The binder, a nanobody, covers a patch of a BrnT family toxin from Microcystis where a helix near the chain's end lies beside strands and a loop. The patch mixes aromatic and aliphatic side chains with positively charged ones.

Target: MKFDSFEWDESKRCSNIEKHNVDFEEILDLFDTSLYEIPDNRRGYGEKRTIAFGELEKQVYCLVYTLRGKSCRLISARRANERKRKAYYSFLKGR

Starting binder: QVQLQESGGGLVQAGGSLRLSCAASGNIIRYNDMGWYRQAPGKEREFVAAIGPGDRTNYADSVKGRFTISRDNAKNTVYLQMNSLKPEDTAVYYCASVFLDYWGQGTQVTVSS

Co-folded model of the target and the binder:
């Protein structure tokens, strides 16, 4: 297992539910699956973030997280839109 | 912020060929899946072709055998070679890194019969 624990800002968790209808607590099982991970080069100002795509219960999710020691700090989570979902199945899931 | 800029579009007769280019600011093309998408008037934007790290390619069925995606990491550029063009290929073509949500402004391709 890559992480010992998960963490997040509680206000970010609430905001994420409001904006994306996704609760960080409900998608942690994604980290027990095969995730496609991409370095987030959009944020070149010091903080390193990882963008991850994975499937849980036939739904593709897009997560953003950082590492804090052995802890995974979740920043955002949302369901992939249709275009990203199709790309996930075409490029990533199918190898 | 990464910018993607397409070029090479234009008017071409059916059966002709056209080569699109997509230049990226920043070193995004070498390490990411890059793709071409297109949108005809009144239709949804549809997948055309993709190229990933290690140069694995994927194509929409409607363009297989006619279009070739490639990249030049030294020039930080992705290409779409379009051969045997048909009027139904008429669309605005977009270069994208879909997983990072970067899109170009698009370049118009018009195929006359």

Numbering runs sequentially along each chain, not by an antibody scheme. All structures and binding effects here are predicted from modelled interfaces, not measured.

## Tyrosine at 101

Is tyrosine in place of binder Asp101 enhancing, neutral or detrimental to affinity?

Prediction: Strongly detrimental. Asp101, in the CDR3 loop, forms a salt bridge with target Lys84. Tyrosine removes the charge and adds bulk, and either could matter. The variant has no reliable pose, so its contacts are unknown.

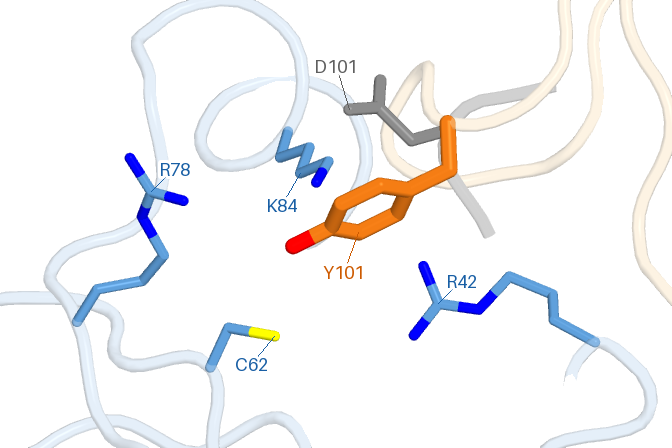
Tyrosine at 101, laid onto the earlier pose near target Arg42 and Lys84, with the old side chain gray, the new orange and target residues blue. Here and below, any dashes link polar atoms that lie close in one sampled model; the text goes by what most predictions agree on, which may be fewer bonds.

## Positions 33, 56, 99 and 102

Should we worry about glycine in place of binder Asp33, alanine in place of Arg56, leucine in place of Phe99 and arginine in place of Tyr102?

Prediction: Yes, binding worsens greatly. Originally, Phe99 nestles among target Ile38, Phe53, Ala87, Tyr88, Phe91 and Leu92. Asp33 hydrogen-bonds to target Tyr36, Tyr102 rests against target Arg42, and Arg56 grazes target Arg95. No dependable pose emerges, and no single substitution can be blamed.

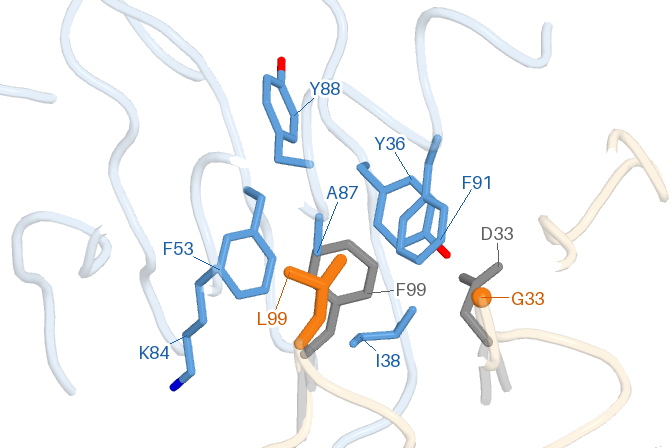
Leucine at 99 and glycine at 33, with target Tyr36, Phe53 and Tyr88.

## Positions 32, 34, 58 and 101

What happens to binding with valine in place of binder Asn32, leucine in place of Met34, lysine in place of Asn58 and glycine in place of Asp101?

Prediction: It falls sharply. Beforehand, Asn32 brushes target Ile38, Met34 makes no steady contact, and Asn58 lies against target Phe91. Losing the salt bridge to target Lys84 may contribute, but the pose is uncertain and the effects cannot be separated.

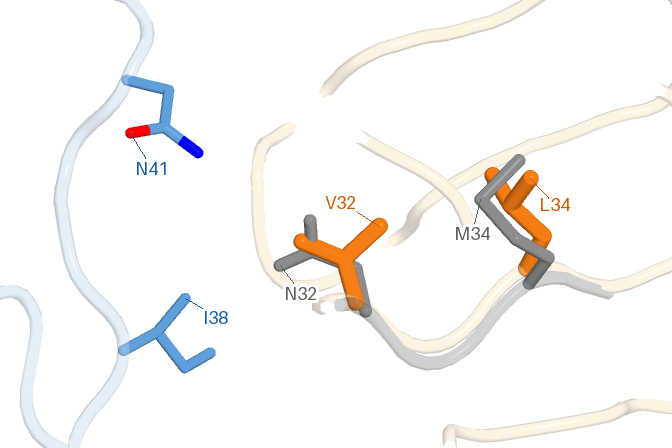
Valine at 32 and leucine at 34, laid onto the earlier pose near target Ile38 and Asn41.

## Threonine at 100

Does the variant with threonine in place of binder Leu100 outperform the best design so far?

Prediction: No, they perform alike. Leucine sits against target Ile38, whereas the smaller, polar threonine only skims target Ile38 and Ile51. New binder hydrogen bonds to target Arg83 may compensate. Leucine stays.

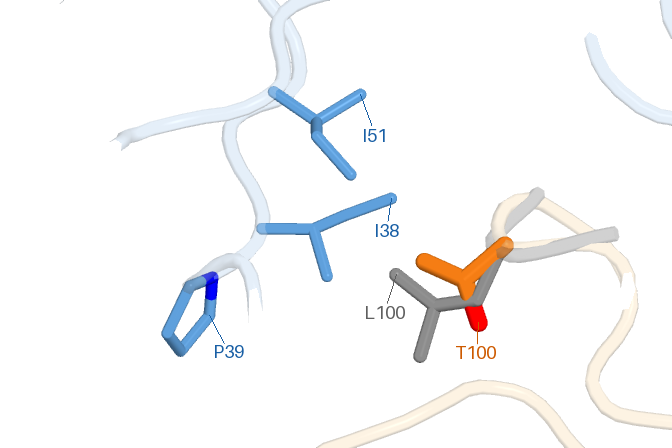
Threonine at 100, with target Ile38, Pro39 and Ile51.

## Positions 98 to 101

Does the binder improve with aspartate in place of Val98, tyrosine in place of Phe99, glutamine in place of Leu100 and glutamate in place of Asp101?

Prediction: No, it binds far more poorly, with no trustworthy pose. Val98 originally contacts target Arg83 and Lys84, while Phe99 and Leu100 cover hydrophobic surface around target Ile38. Burying polar groups there could be costly, though the combination hides each substitution's share.

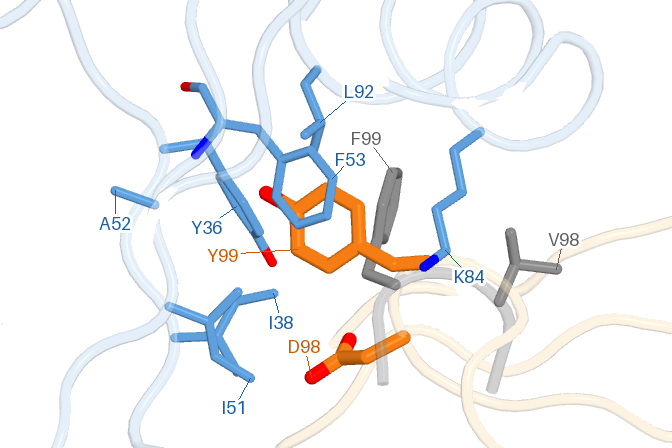
Tyrosine at 99 and aspartate at 98, laid onto the earlier pose near target Ile38, Phe53 and Lys84.

## Phenylalanine at 50

Is complex formation favored or disfavored by phenylalanine in place of binder Ala50?

Prediction: Neither. Both side chains at this CDR2 position touch target Phe91, so the larger ring apparently adds little. Alanine stays.

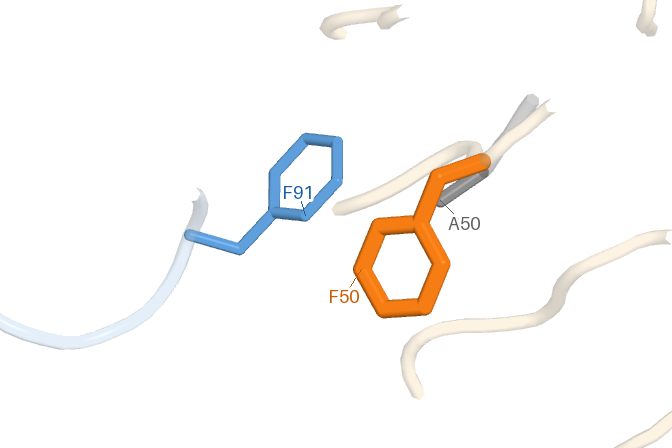
Phenylalanine at 50, with target Phe91.

## Tryptophan at 98

Is tryptophan in place of binder Val98 enhancing, neutral or detrimental?

Prediction: Detrimental. Valine fits against target Arg83 and Lys84 on the helix. Tryptophan may be too bulky there, although its pose is too uncertain to confirm this.

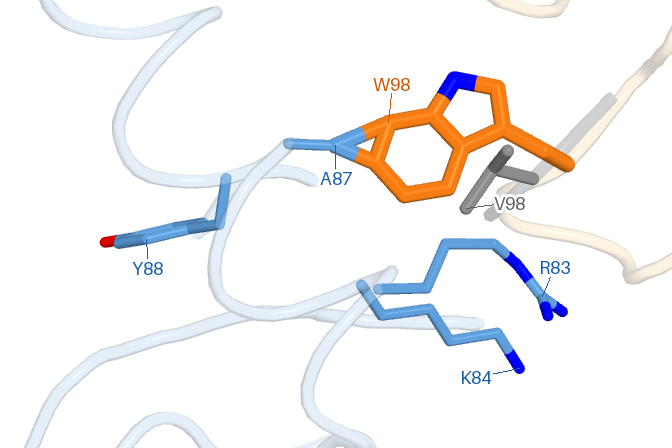
Tryptophan at 98, with target Arg83, Lys84, Ala87 and Tyr88.

## Asparagine at 101

Should we worry about asparagine in place of binder Asp101?

Prediction: Yes, binding weakens, and the model finds no reliable pose. Asparagine keeps aspartate's size but cannot form its salt bridge with target Lys84. Together with the tyrosine result, this suggests the charge matters.

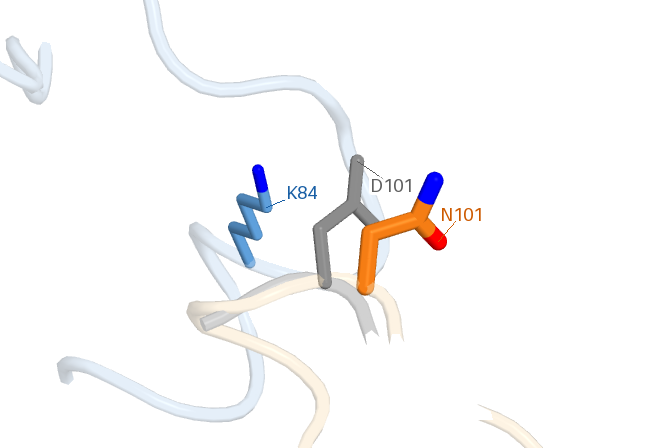
Asparagine at 101, with target Lys84.

## Proline at 33

What happens to binding with proline in place of binder Asp33?

Prediction: It likely stays put. This CDR1 position trades a hydrogen bond with target Tyr36 for contact with target Phe91. The backbone of binder Tyr31 now bonds to that target tyrosine, perhaps covering the loss. The starting binder remains the best design so far.

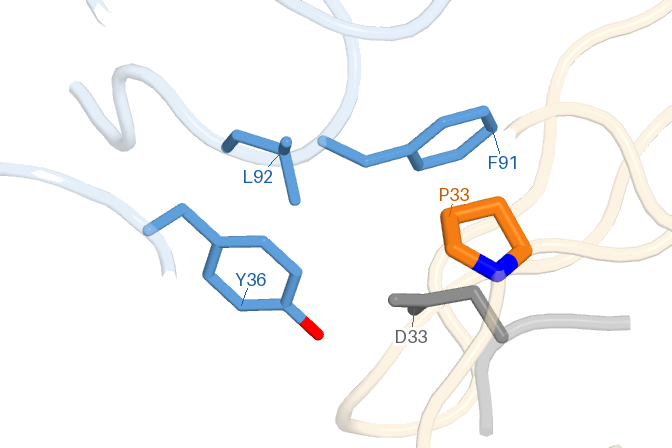
Proline at 33, with target Tyr36, Phe91 and Leu92.

## Glutamate at 56

Does the variant with glutamate in place of binder Arg56 outperform the best design so far?

Prediction: Yes, it does. Arginine, in CDR2, scarcely reaches the like-charged target Arg95. Glutamate lies against it and forms a salt bridge, which plausibly explains the gain in this pose. Glu56 is carried forward.

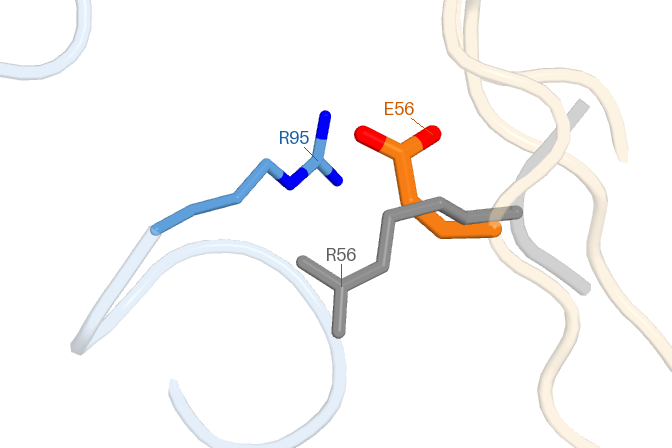
Glutamate at 56, with target Arg95.

## Positions 33, 52, 56 and 58

Does the binder improve with proline in place of Asp33, methionine in place of Gly52, arginine in place of Glu56 and lysine in place of Asn58?

Prediction: No, it binds more poorly. Pro33 touches target Tyr36, Met52 reaches target Phe91, and Arg56 and Lys58 hydrogen-bond to the target's helix backbone. However, the salt bridges from Asp33 and Glu56 to target Arg95 both vanish, which may outweigh those gains.

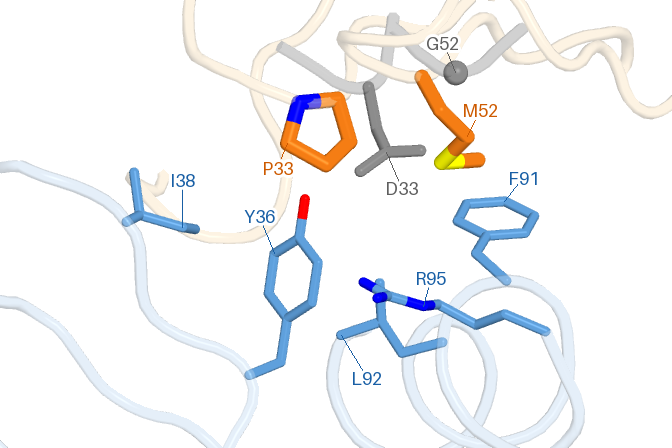
Proline at 33 and methionine at 52, with target Tyr36, Phe91 and Arg95.

## Tyrosine at 33

Is complex formation favored or disfavored by tyrosine in place of binder Asp33?

Prediction: Favored. Aspartate hydrogen-bonds to target Tyr36 and pairs with target Arg95. Tyrosine still hydrogen-bonds to that arginine while laying its ring against target Tyr36, Phe91 and Leu92. Covering this hydrophobic surface probably repays the lost charge. Tyr33 joins Glu56 in the best design so far.

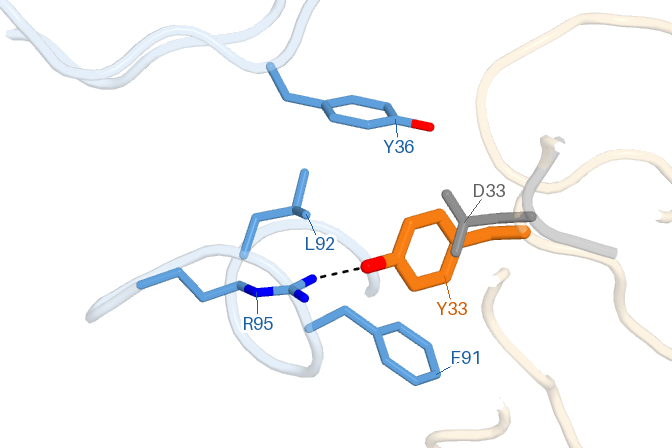
Tyrosine at 33, with target Tyr36, Phe91, Leu92 and Arg95.

## Positions 30, 32, 52 and 56

Taken together, are serine in place of binder Arg30, aspartate in place of Asn32, tryptophan in place of Gly52 and arginine in place of Glu56 enhancing, neutral or detrimental?

Prediction: Strongly enhancing. The pose shifts. Where glycine made no steady contact, Trp52 spreads over target Tyr36, Ser90 and Phe91 and hydrogen-bonds to the serine. Position 56 exchanges contact with target Phe91 for hydrogen bonds to that same serine. Asp32 sits closer against target Ile38, and position 30 still makes no lasting contact.

Binder Tyr33 leaves its earlier partners for target Ala87, while binder Gln1 and Tyr31 engage the target's loop. This variant alone cannot apportion credit. All four substitutions are carried forward.

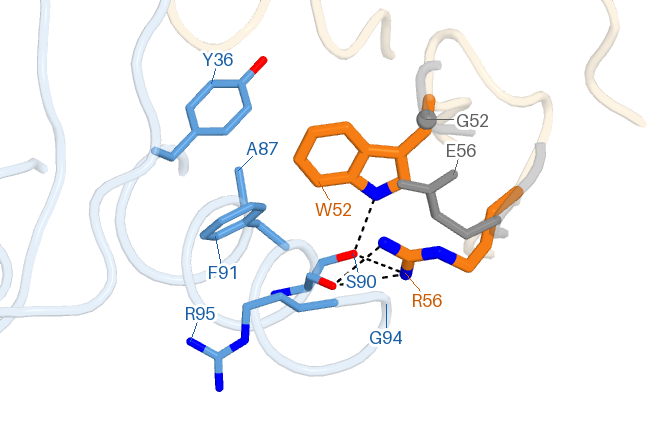
Tryptophan at 52 and arginine at 56, with target Tyr36, Ser90 and Phe91.

## Arginine at 102

Should we worry about arginine in place of binder Tyr102?

Prediction: Yes, binding worsens. Both side chains lie against target Arg42, but arginine brings a like charge, so repulsion is a plausible cause. Binder Gln1 also loses its hydrogen bond to that target residue's backbone.

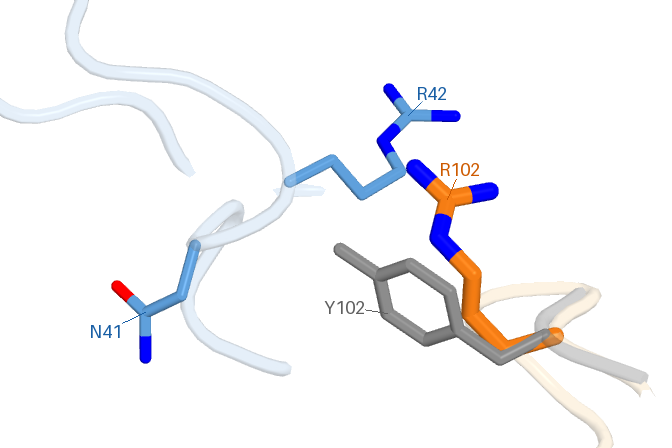
Arginine at 102, with target Asn41 and Arg42.

## Glutamine at 33

What happens to binding with glutamine in place of binder Tyr33?

Prediction: It drops steeply. Tyrosine rests on target Ala87, whereas glutamine only grazes target Tyr36, Ala87 and Ser90. Binder Trp52 and Asn58 lose their hydrogen bonds to target Ser90, suggesting that the ring also steadies its neighbors.

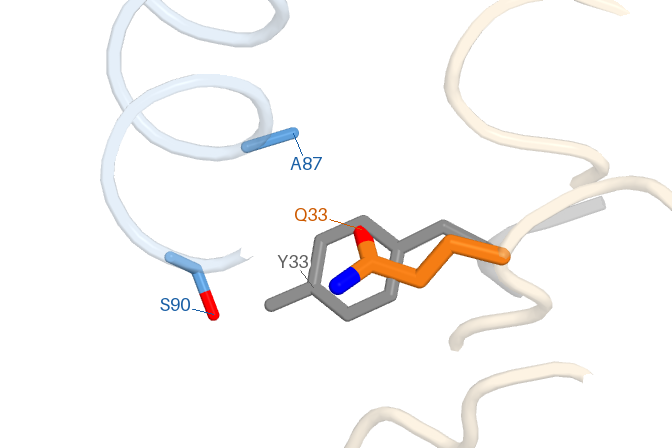
Glutamine at 33, with target Ala87 and Ser90.

## Positions 29, 32, 33 and 52

Does the variant with valine in place of binder Ile29, asparagine in place of Asp32, alanine in place of Tyr33 and methionine in place of Trp52 outperform the best design so far?

Prediction: No, it falls far short. Position 29 has no steady contact either way, Asn32 loosens against target Ile38, and Ala33 loses target Ala87. Met52 keeps target Tyr36 and Phe91 but gives up target Ser90. Removing both aromatic side chains may be responsible, though neither is isolated here.

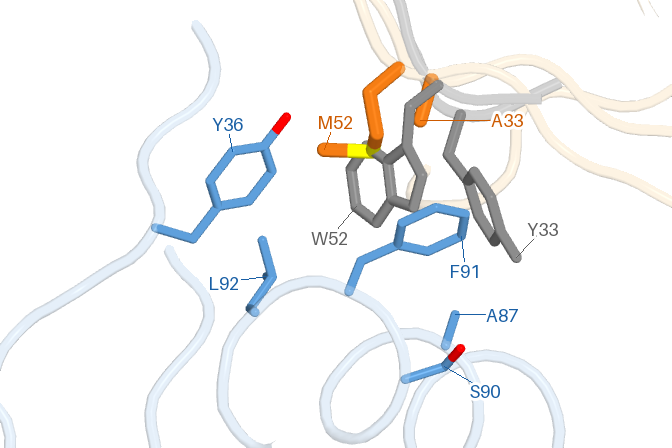
Methionine at 52 and alanine at 33, with target Tyr36, Ala87, Ser90 and Phe91.

## Alanine at 52

Does the binder improve with alanine in place of Trp52?

Prediction: No, it binds far more poorly. Alanine keeps none of tryptophan's contacts with target Tyr36, Ser90 and Phe91. Binder Tyr33 returns to target Phe91 and Leu92, apparently without making up the loss. This single substitution points to Trp52 as an anchor.

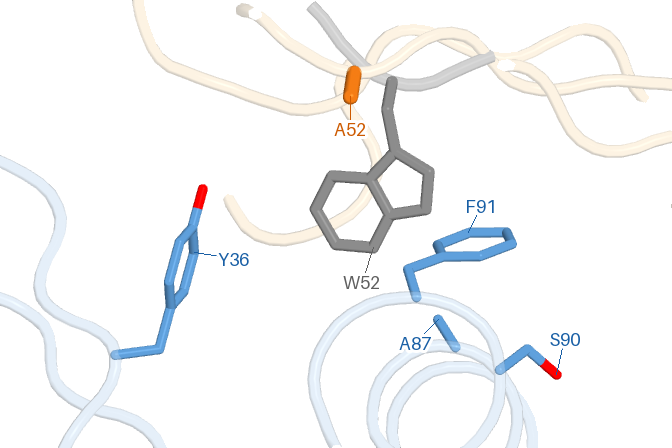
Alanine at 52, with target Tyr36, Ser90 and Phe91.

## Valine at 99

Is complex formation favored or disfavored by valine in place of binder Phe99?

Prediction: Strongly disfavored. Phenylalanine spans target Tyr36, Ile38, Phe53, Ala87 and Tyr88. Of these, valine reaches only Ile38 and Phe53, although its backbone gains a hydrogen bond to target Lys84. It is hydrophobic, but probably too small to fill the pocket.

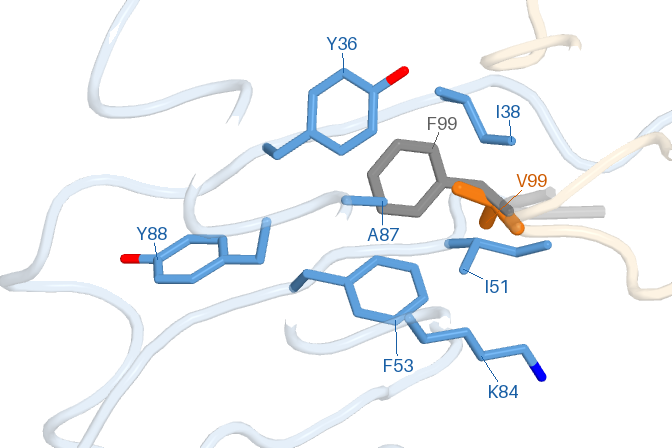
Valine at 99, with target Tyr36, Ile38, Phe53 and Tyr88.

## Tyrosine at 52

Is tyrosine in place of binder Trp52 enhancing, neutral or detrimental?

Prediction: Strongly detrimental. Tyrosine retains target Ser90 and Phe91 and adds hydrogen bonds to the helix backbone. It no longer touches target Tyr36, and binder Arg56 loses a hydrogen bond to target Ser90. Tryptophan's broader ring may bridge strand and helix better, but the contacts only partly explain so large a drop.

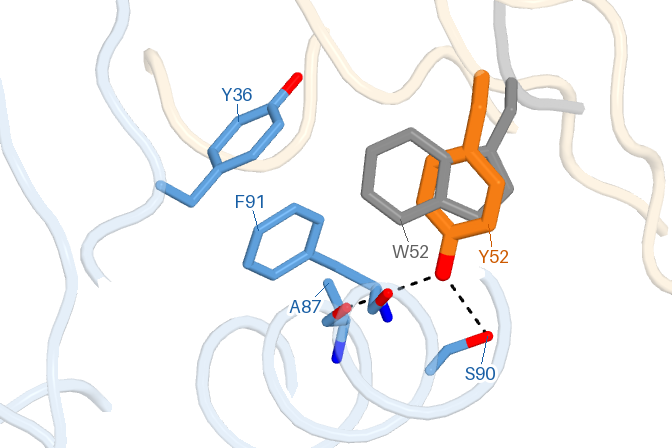
Tyrosine at 52, with target Tyr36, Ala87, Ser90 and Phe91.

## What this target wants

The best design overall carries Ser30, Asp32, Tyr33 and Trp52, with position 56 back to arginine. It has a confidently modelled interface and is predicted to bind far better than the starting binder.

Final binder: QVQLQESGGGLVQAGGSLRLSCAASGNIISYDYMGWYRQAPGKEREFVAAIWPGDRTNYADSVKGRFTISRDNAKNTVYLQMNSLKPEDTAVYYCASVFLDYWGQGTQVTVSS

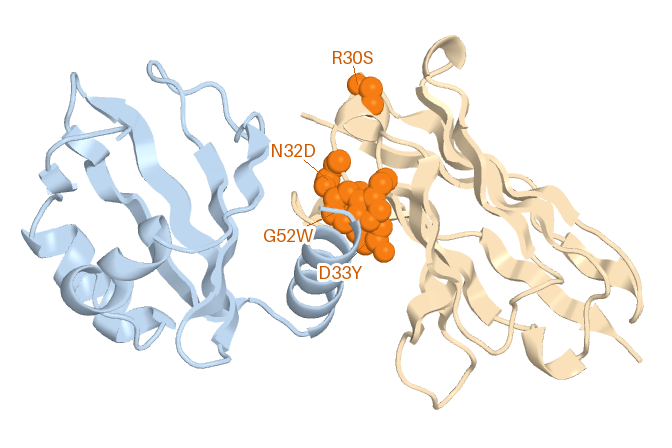
The final complex, target pale blue and binder pale orange, with side chains that differ from the start as orange spheres.

The predictions favor three aromatic anchors on the binder. Phe99 fills the pocket between the target's strands and helix, Trp52 spans target Tyr36, Ser90 and Phe91, and Tyr33 rests on target Ala87.

Around these, they favor negatively charged Asp101 opposite target Lys84 and uncharged Tyr102 against target Arg42. Binder position 56 seems to depend on the pose: glutamate helps when it reaches target Arg95, while the final arginine hydrogen-bonds to target Ser90. In the starting design, positions 50 and 100 tolerate phenylalanine and threonine, respectively, without gain.

The predictions argue against shrinking the anchors, even from tryptophan to tyrosine at 52. They also disfavor removing the binder's charge at 101, adding a positive one at 102, or placing bulky tryptophan at 98.